# Side-chain swaps in a minibinder against a Streptomyces substrate-binding protein

A tyrosine on a strand of the target marked this site, offering a binder both an aromatic ring and backbone hydrogen bonds. The target was a BMP family ABC transporter substrate-binding protein from Streptomyces, possibly one domain of it. All structures and binding outcomes here were computed, not measured.

Target sequence: MAAALAVVAGVVLFPGEESGPPDSRAREYRDVNSCLLTGEQGISAGTPAAPVWAGMQKASLETRTRVSYVPVMGQQSVQNALPHLNSLLQRRCGVVVAVGDSQVEAARSEAGSHRAIRFVVVAGPEGAKSDGKAAHGTPANMTVVTETGEGLEKRIARIIREATPMGG

Starting binder, 77 residues: MSYIDIFYERMKPGLNEEENELLKIVYKLLKKYPDKESIEKISHFLYKSLGQQDIKFQMLLNQIFLDISEYYDYYNQ

In silico complex, binder last:
Amino acid sequence: MAAALAVVAGVVLFPGEESGPPDSRAREYRDVNSCLLTGEQGISAGTPAAPVWAGMQKASLETRTRVSYVPVMGQQSVQNALPHLNSLLQRRCGVVVAVGDSQVEAARSEAGSHRAIRFVVVAGPEGAKSDGKAAHGTPANMTVVTETGEGLEKRIARIIREATPMGG
Amino acid sequence: MSYIDIFYERMKPGLNEEENELLKIVYKLLKKYPDKESIEKISHFLYKSLGQQDIKFQMLLNQIFLDISEYYDYYNQ
């Protein structure tokens, strides 16, 4: 009798102890989002966006920041890229990465209007050549990245880590 | 009990039916491949295969994988 009552009281009064980290982490997401604008292929293997996404995700997991991407569907033009970019910007992006010529040009045209956002544009070989020329028109909040493959992944991850305050 | 089992049981009650189906897919994959490299690879695969279809899946995947990363760190550090 007494042992049975003690067992019942223990269960009723002290329902299961928490195991693992506090749940509050899921409700305390950092307000910084890393956002990616890609061409129609999205983050598919073999595209420049794939290593970019890999770097963004690695940094996201390290810094506990959210990450998302929007592929520009349909015609690959600045006119089509702009509405996709504007939709992406409504996600409170702290960092916006643009991959593809139309996406990069759209980002260049919008960076001045969103000075609190770090824009990162992934420029191919032409971007490397125009880097010195683009210095006349590169916004202060824009970083031009010319690396490829694994180097691109590492560079993107580093940029996002550095743009994200280490919070506790 | 693995960190994946604990995470799964903790996450389940807060999700609707559609969200729980995605959680179950993540659970089954990571139960089989629970290492950190596999977390990254499985995440990329799901963002490409499911997340591209609708931004709401990307947001759910964010929640799932940020929490998984926290559980992984707690139990493997």

In the starting model, the binder's third helix lay against target Ile43, Trp53 and Gln57. Its fourth helix ran from the strand bearing that tyrosine, Tyr69, past target Arg64 to the loop around Pro21. Each mutant was made from and compared with the parent, the best design up to that point.

## Arginine 10 to asparagine, serine 43 to arginine, isoleucine 55 to leucine

These swaps were flagged for a large predicted affinity loss. In the parent, binder Arg10 hydrogen-bonded to the backbone of target Pro21, Ser43 bonded to target Gln57, and Ile55 rested on target Arg91. The mutant could not be placed reliably. Arginine may have been too bulky for the serine's place, but no swap was isolated.

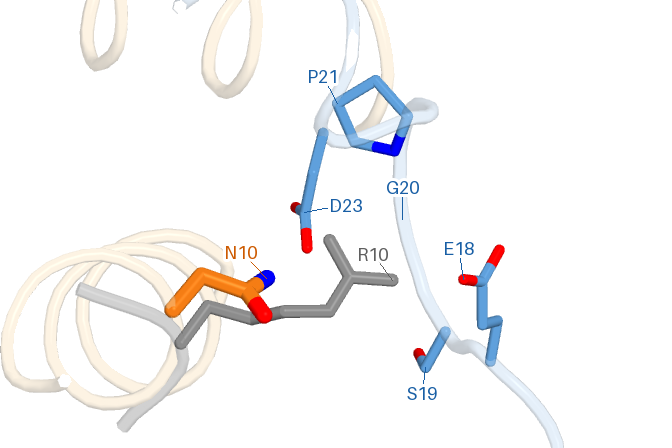
Arginine 10 to asparagine, overlaid on the parent's pose, with the old side chain gray, the new one orange and target Glu18 through Pro21 and Asp23 blue. Dashes in these pictures mark polar contacts in a single prediction; a bond that most other predictions lack is treated as absent in the text.

## Methionine 11 to tyrosine

The binder bearing this swap was predicted to engage the target less tightly than the parent. Met11, in the first helix, had no stable target partner. Tyrosine lay against target Arg25 and made a backbone hydrogen bond with it, while binder Asp67 reached target Ser24. These added contacts did not explain the loss.

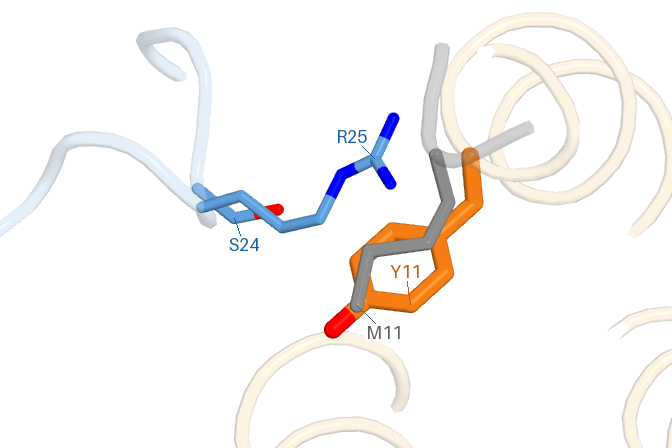
Methionine 11 to tyrosine, beside target Ser24 and Arg25.

## Serine 43 to lysine, glutamine 52 to phenylalanine, aspartate 67 to glutamate

Where these swaps were made, modelled affinity fell sharply. Binder Ser43 and Gln52 had hydrogen-bonded to target Gln57 and Tyr69 respectively, and Asp67 had grazed target Tyr29. No dependable pose emerged. A long cation at position 43 was again a suspect, though again it came with other changes.

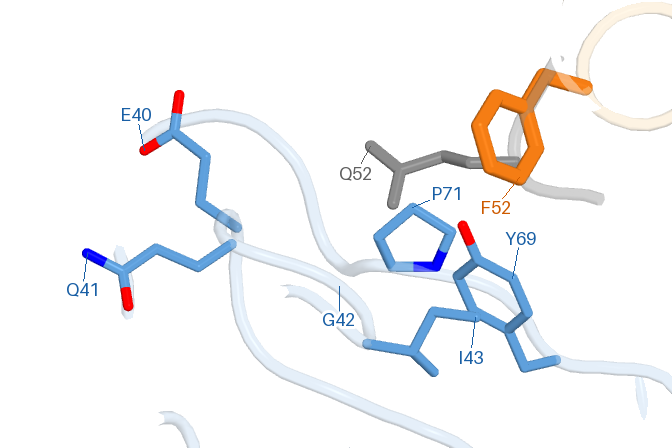
Glutamine 52 to phenylalanine, near target Ile43, Tyr69 and Pro71.

## Arginine 10 to alanine, phenylalanine 65 to leucine

This pair drew a flag for a predicted affinity loss. Alanine gave up the hydrogen bond from Arg10 to target Pro21, while Leu65 skimmed target Leu61 just as phenylalanine had. Binder Gln52 also lost its bond to target Tyr69. The missing bonds may have mattered, as may altered packing inside the binder.

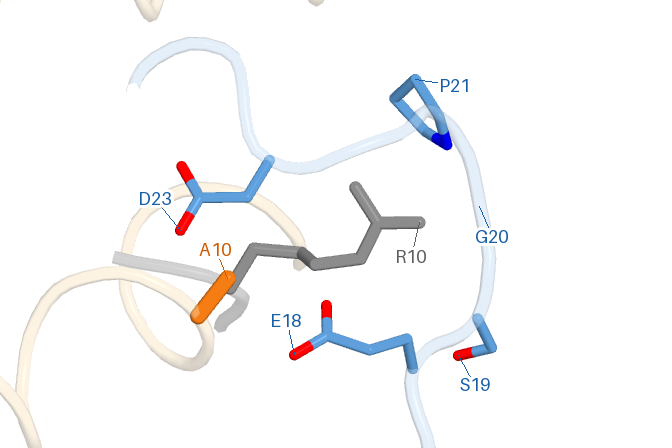
Arginine 10 to alanine, beside target Glu18 through Pro21.

## Leucine 66 to alanine, glutamate 70 to histidine

This mutant was expected to hold the target far less tightly than the parent. On the fourth helix, Leu66 had nestled among target Tyr29, Leu61, Arg64, Thr65 and Arg66, and Glu70 had formed a salt bridge with target Arg64. The mutant's placement was uncertain, plausibly because hydrophobic bulk and a complementary charge disappeared together.

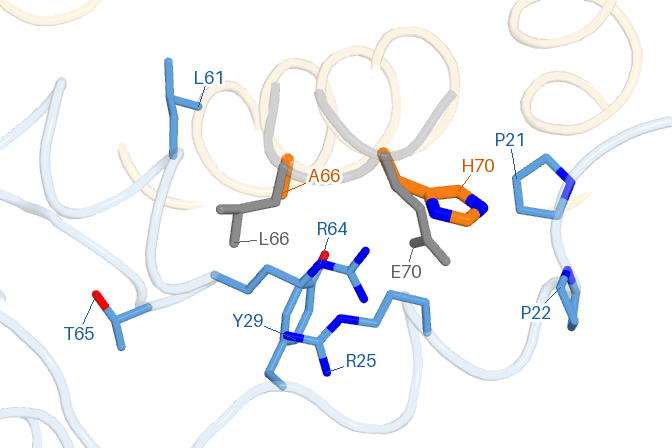
Leucine 66 to alanine and glutamate 70 to histidine, overlaid on the parent's pose near target Pro21, Tyr29, Leu61 and Arg64.

## Histidine 44 to leucine, tyrosine 47 to tryptophan, lysine 48 to threonine

With these third-helix swaps, predicted affinity climbed. Tyr47 had leaned on target Trp53 and made a backbone hydrogen bond with target Tyr69, whereas Trp47 spread across target Trp53, Gln57, Val67 and Tyr69. His44 had lain against target Ile43 and Trp53, and Lys48 against target Ile43 and Ser44; their replacements made only glancing contact.

Elsewhere, binder Asp73 gained a salt bridge to target Arg64, and binder Gln52 lost a bond to Tyr69. The broad indole probably suited this largely nonpolar patch, although its share could not be separated. All three swaps were carried forward.

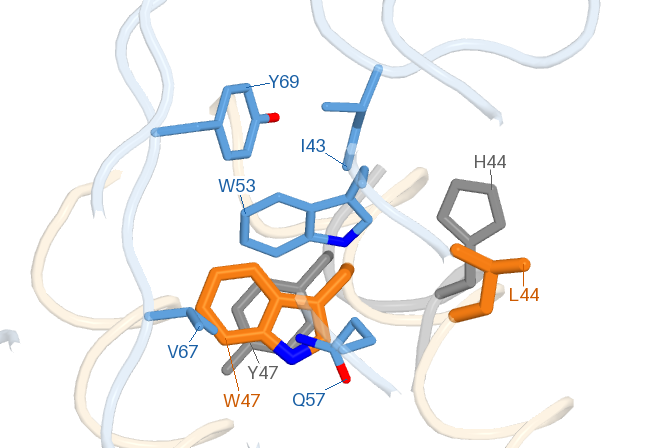
Tyrosine 47 to tryptophan and histidine 44 to leucine, with target Ile43, Trp53, Gln57, Val67 and Tyr69.

## Glutamate 40 to aspartate, leucine 44 to phenylalanine, aspartate 67 to tyrosine

The flag on this trio was a large computed affinity loss. Binder Glu40 had rested on target Leu61, while Leu44 and Asp67 only brushed target Trp53 and Tyr29 respectively. Two added rings might have crowded the interface, but without a trustworthy pose the cause stayed open.

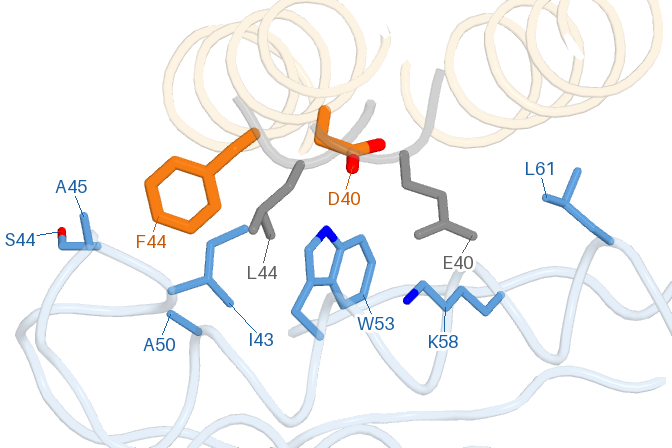
Leucine 44 to phenylalanine and glutamate 40 to aspartate, near target Ile43, Trp53, Lys58 and Leu61.

## Methionine 11 to asparagine

The binder carrying this swap was predicted to bind far more weakly than the parent. Neither side chain held a steady target contact, yet the pose moved. Binder Leu66 left target Leu61 and Arg66, and binder Glu70 left target Pro21, although Trp47 and Gln52 gained bonds to target Tyr69. The effect seemed indirect, perhaps passing through the packing of the first helix.

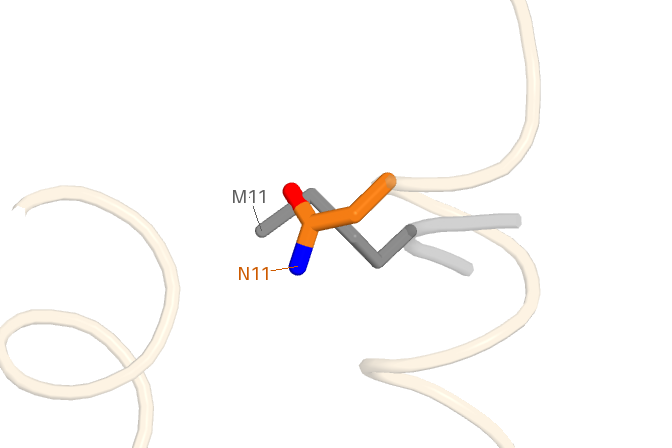
Methionine 11 to asparagine, with the parent overlaid on the new pose and no target residue near enough to draw.

## Leucine 44 to phenylalanine

Where this swap was made alone, modelled affinity dropped. Leucine had only grazed target Trp53, whereas phenylalanine pressed against both Trp53 and Ala54. The extra contact did not account for the result, though the rigid ring may have fitted awkwardly beside binder Trp47.

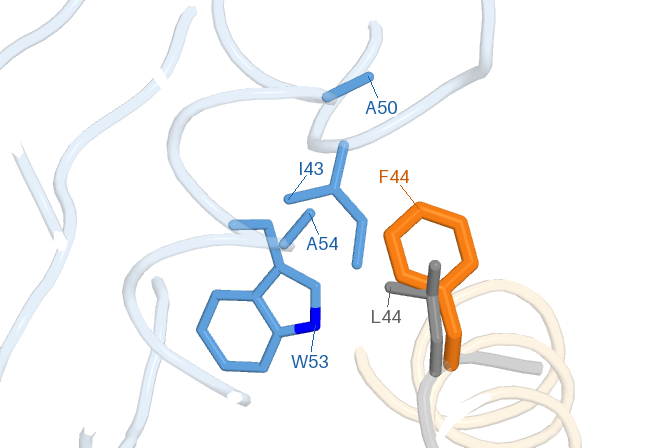
Leucine 44 to phenylalanine, with target Ile43, Ala50, Trp53 and Ala54.

## Methionine 11 to tyrosine, glutamine 52 to isoleucine

These swaps were flagged for a predicted affinity gain. Here Tyr11, like methionine, had no lasting target contact. In the binder's loop, Ile52 kept a backbone hydrogen bond with target Tyr69 but dropped glutamine's contact with target Pro71. Binder Trp47 traded target Val67 for Ile43, and binder Leu66 left target Arg66.

The contacts offered no clear explanation. Tyrosine alone had fared worse in the starting design, so isoleucine, the changed background or the combination could have been responsible. Both swaps entered the parent.

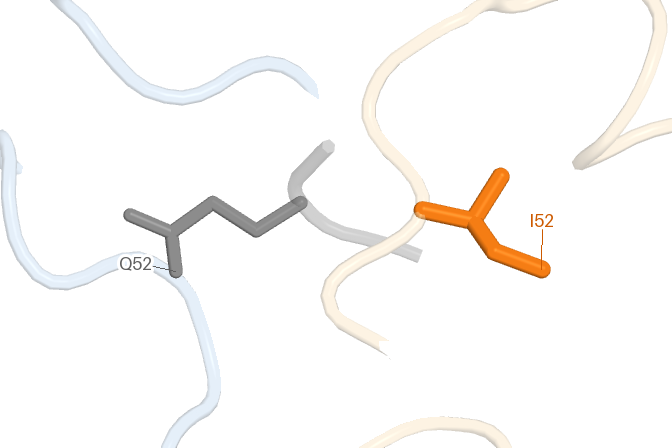
Glutamine 52 to isoleucine, with the earlier binder overlaid on the new pose and no target residue near enough to draw.

## Glutamine 58 to arginine

This mutant was computed to engage the target much less tightly than the parent. On the fourth helix, arginine preserved glutamine's packing against target Tyr69 and its bond to that residue's backbone. However, the binder shifted: Ile52 lost its own bond to Tyr69, Thr48 left target Ile43, and Gln53 left target Pro71. Binder Leu66 picked up target Thr65 and Arg66. The longer, charged side chain may have kept its hold at its neighbours' expense.

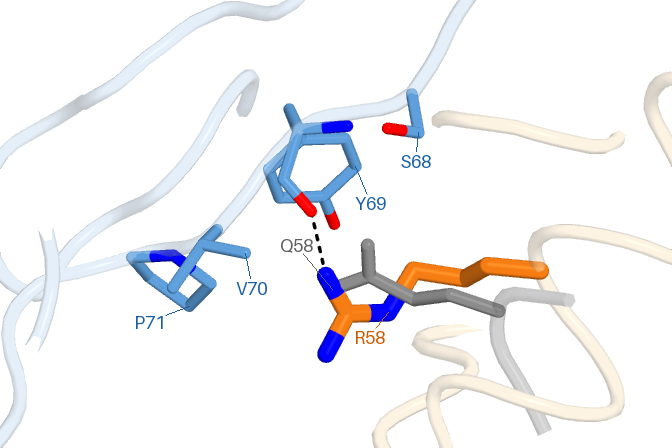
Glutamine 58 to arginine, along target Ser68 through Pro71.

## Arginine 10 to histidine, proline 13 to leucine, glutamate 18 to arginine

With these swaps, predicted affinity was roughly preserved, and the parent was retained. Arg10 had bonded to the backbone of target Ser19; histidine both bonded to and lay against that serine, perhaps an even exchange. Binder positions 13 and 18 had no stable target contact before or after.

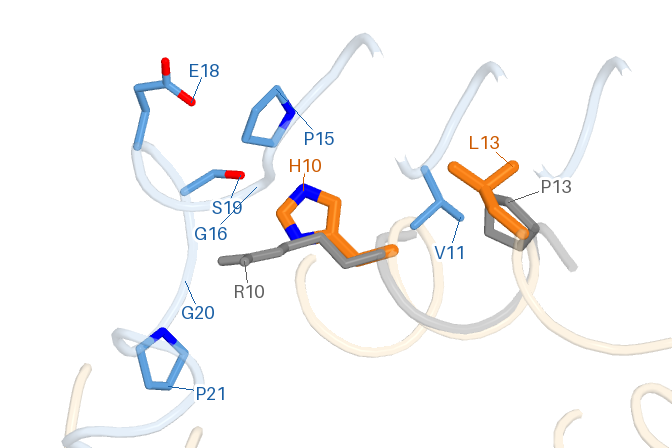
Arginine 10 to histidine and proline 13 to leucine, near target Pro15 and Glu18 through Pro21.

## Isoleucine 6 to valine

This swap was flagged as about neutral for predicted affinity and was not kept. Neither residue engaged the target steadily, so trimming one carbon from the first helix apparently mattered little. As in the previous mutant, binder Thr48 lost touch with target Ile43 at no evident cost.

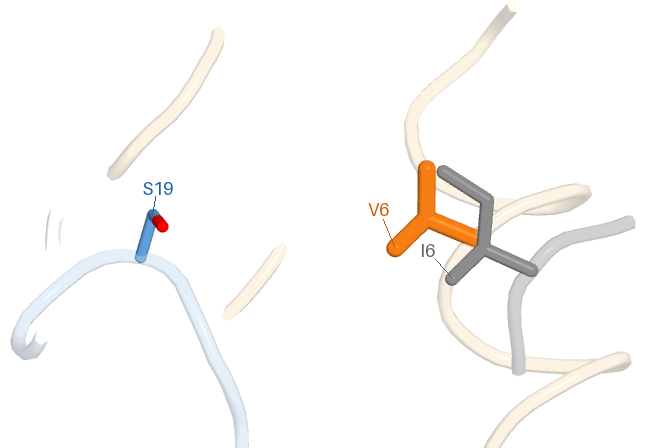
Isoleucine 6 to valine, with target Ser19.

## Lysine 56 to leucine, glutamate 70 to lysine

The binder bearing this pair was expected to bind less tightly than the parent. Position 56 had no steady partner in either form, but Glu70 had made salt bridges with target Arg27 and Arg64. Lysine lay against target Pro22, Tyr29 and Arg64, bringing like charges together. The pose shifted, and binder Arg10 lost its bond to target Ser19. Charge reversal was the likelier cause, though it was not tested alone.

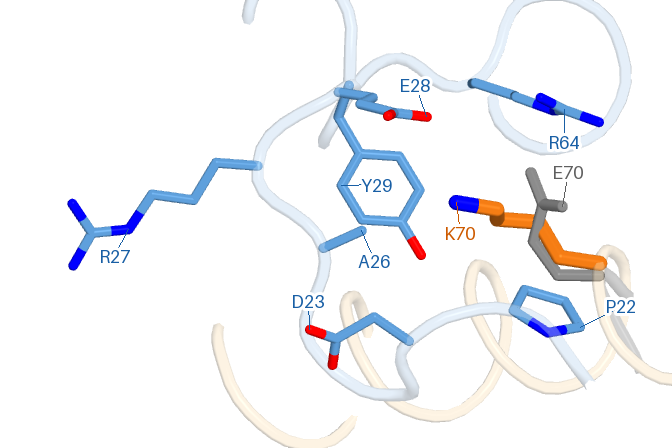
Glutamate 70 to lysine, among target Pro22, Arg27, Tyr29 and Arg64.

## Leucine 44 to valine, glutamine 53 to tyrosine, leucine 66 to lysine

Where these swaps were made, computed affinity plunged. Binder Leu44 had touched target Ala54, Gln53 had met target Pro71, and Leu66 had sat among target Tyr29, Leu61 and Arg64. No reliable arrangement was found. Lysine seemed a poor match for a partly hydrophobic patch bordered by arginine, but the other swaps could have contributed.

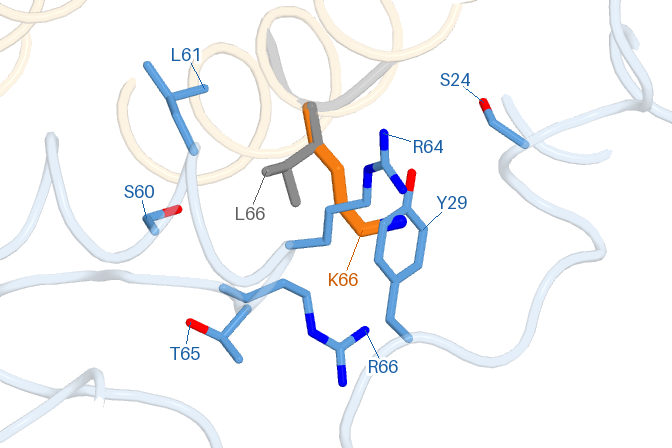
Leucine 66 to lysine, overlaid on the parent's pose near target Tyr29, Leu61, Arg64 and Arg66.

## Isoleucine 55 to phenylalanine

The flag on this swap was a predicted affinity gain. Isoleucine, early in the fourth helix, had contacted only target Arg91; phenylalanine reached target Val32 as well. The pose adjusted, binder Met59 also met Val32, and binder Gln58 gained a hydrogen bond to target Ser68. The flat ring probably spanned the valine and arginine better than a short branched chain. The swap was carried forward.

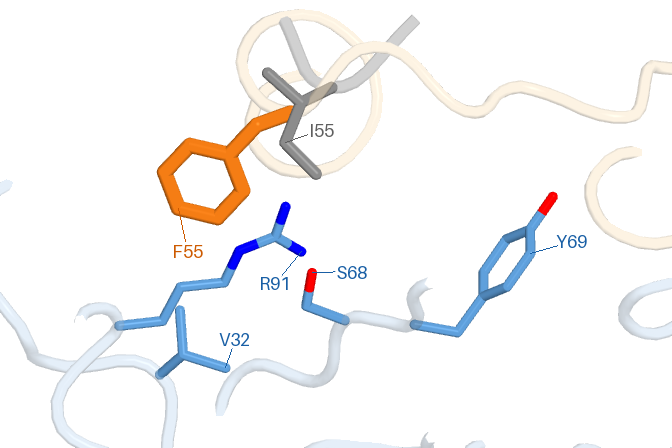
Isoleucine 55 to phenylalanine, with target Val32, Ser68, Tyr69 and Arg91.

## Leucine 66 to glutamine, tyrosine 71 to phenylalanine

This mutant was modelled as gripping the target less tightly than the parent. Leu66 had lain against target Leu61 and Arg64. Glutamine left Leu61 and hydrogen-bonded to target Tyr29, Ser60 and Thr65, while either ring at position 71 rested on target Pro21. Binder Phe55 and Met59 both lost target Val32. The new bonds may not have repaid the lost packing and the cost of stripping water from an amide.

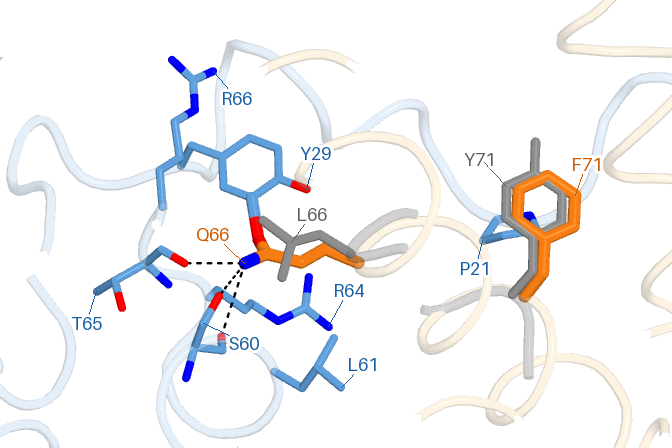
Leucine 66 to glutamine and tyrosine 71 to phenylalanine, near target Pro21, Tyr29, Ser60, Leu61 and Arg64.

## Arginine 10 to lysine, glutamate 40 to aspartate

With these charge-preserving swaps, predicted affinity declined. Both arginine and lysine merely brushed the target. Glu40 had formed a salt bridge with target Lys58, despite lying near target Glu153, whereas aspartate kept only the contact with target Leu61. Binder Gln58 also lost its bond to target Ser68. The shorter acid probably could not reach the lysine, although neither swap was isolated.

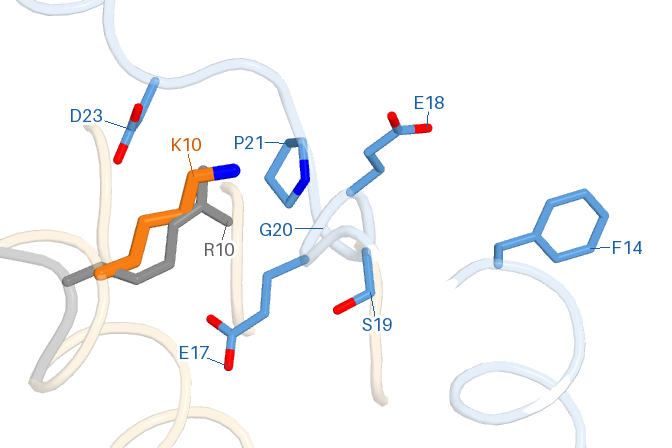
Arginine 10 to lysine, beside target Glu17 through Pro21.

## The resulting design

The best design overall was the mutant that introduced Phe55, predicted to bind far better than the start. It carried methionine 11 to tyrosine, histidine 44 to leucine, tyrosine 47 to tryptophan, lysine 48 to threonine, glutamine 52 to isoleucine and isoleucine 55 to phenylalanine. Its interface was modelled with confidence, and in this pose Tyr11 reached target Arg25.

Final binder: MSYIDIFYERYKPGLNEEENELLKIVYKLLKKYPDKESIEKISLFLWTSLGIQDFKFQMLLNQIFLDISEYYDYYNQ

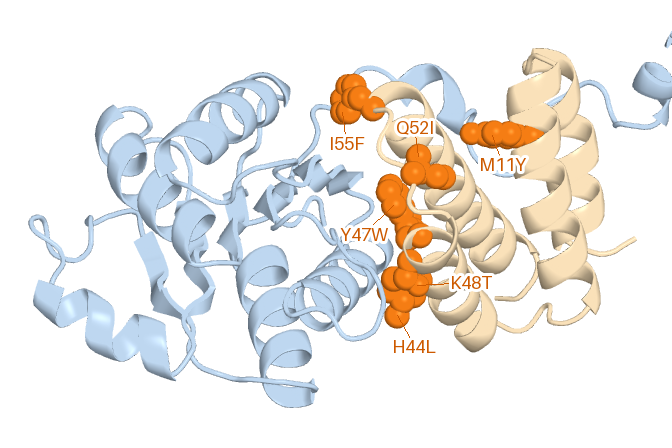
The final complex, with the target pale blue, the binder pale orange and side chains that differ from the start as orange spheres.

## What this target wanted from a binder

The predictions favored aromatic side chains at two binder positions: Trp47 against target Ile43, Trp53, Gln57 and Tyr69, and Phe55 against target Val32 and Arg91. Only the latter was established by a single swap. They also favored aliphatic Leu66 beside target Leu61, and leucine over phenylalanine at position 44.

Among polar groups, the favored designs kept binder Gln58 and Asn62 bonded to the target strand's backbone at Tyr69 and Val67, and small Ser43 bonded to target Gln57. Binder acids met the target's cations, Glu40 at Lys58, and Glu70 and Asp73 at Arg64. Binder Tyr71, Tyr74 and Tyr75 covered target Pro21.

The clearest swaps to avoid were glutamine 58 to arginine and methionine 11 to asparagine. On the weaker evidence of combined swaps, the predictions also disfavored long cations at 43, small or polar residues at 66, a shorter acid at 40 and loss of the acid at 70. Added contacts alone were a poor guide, since several mutants gained them while losing predicted affinity.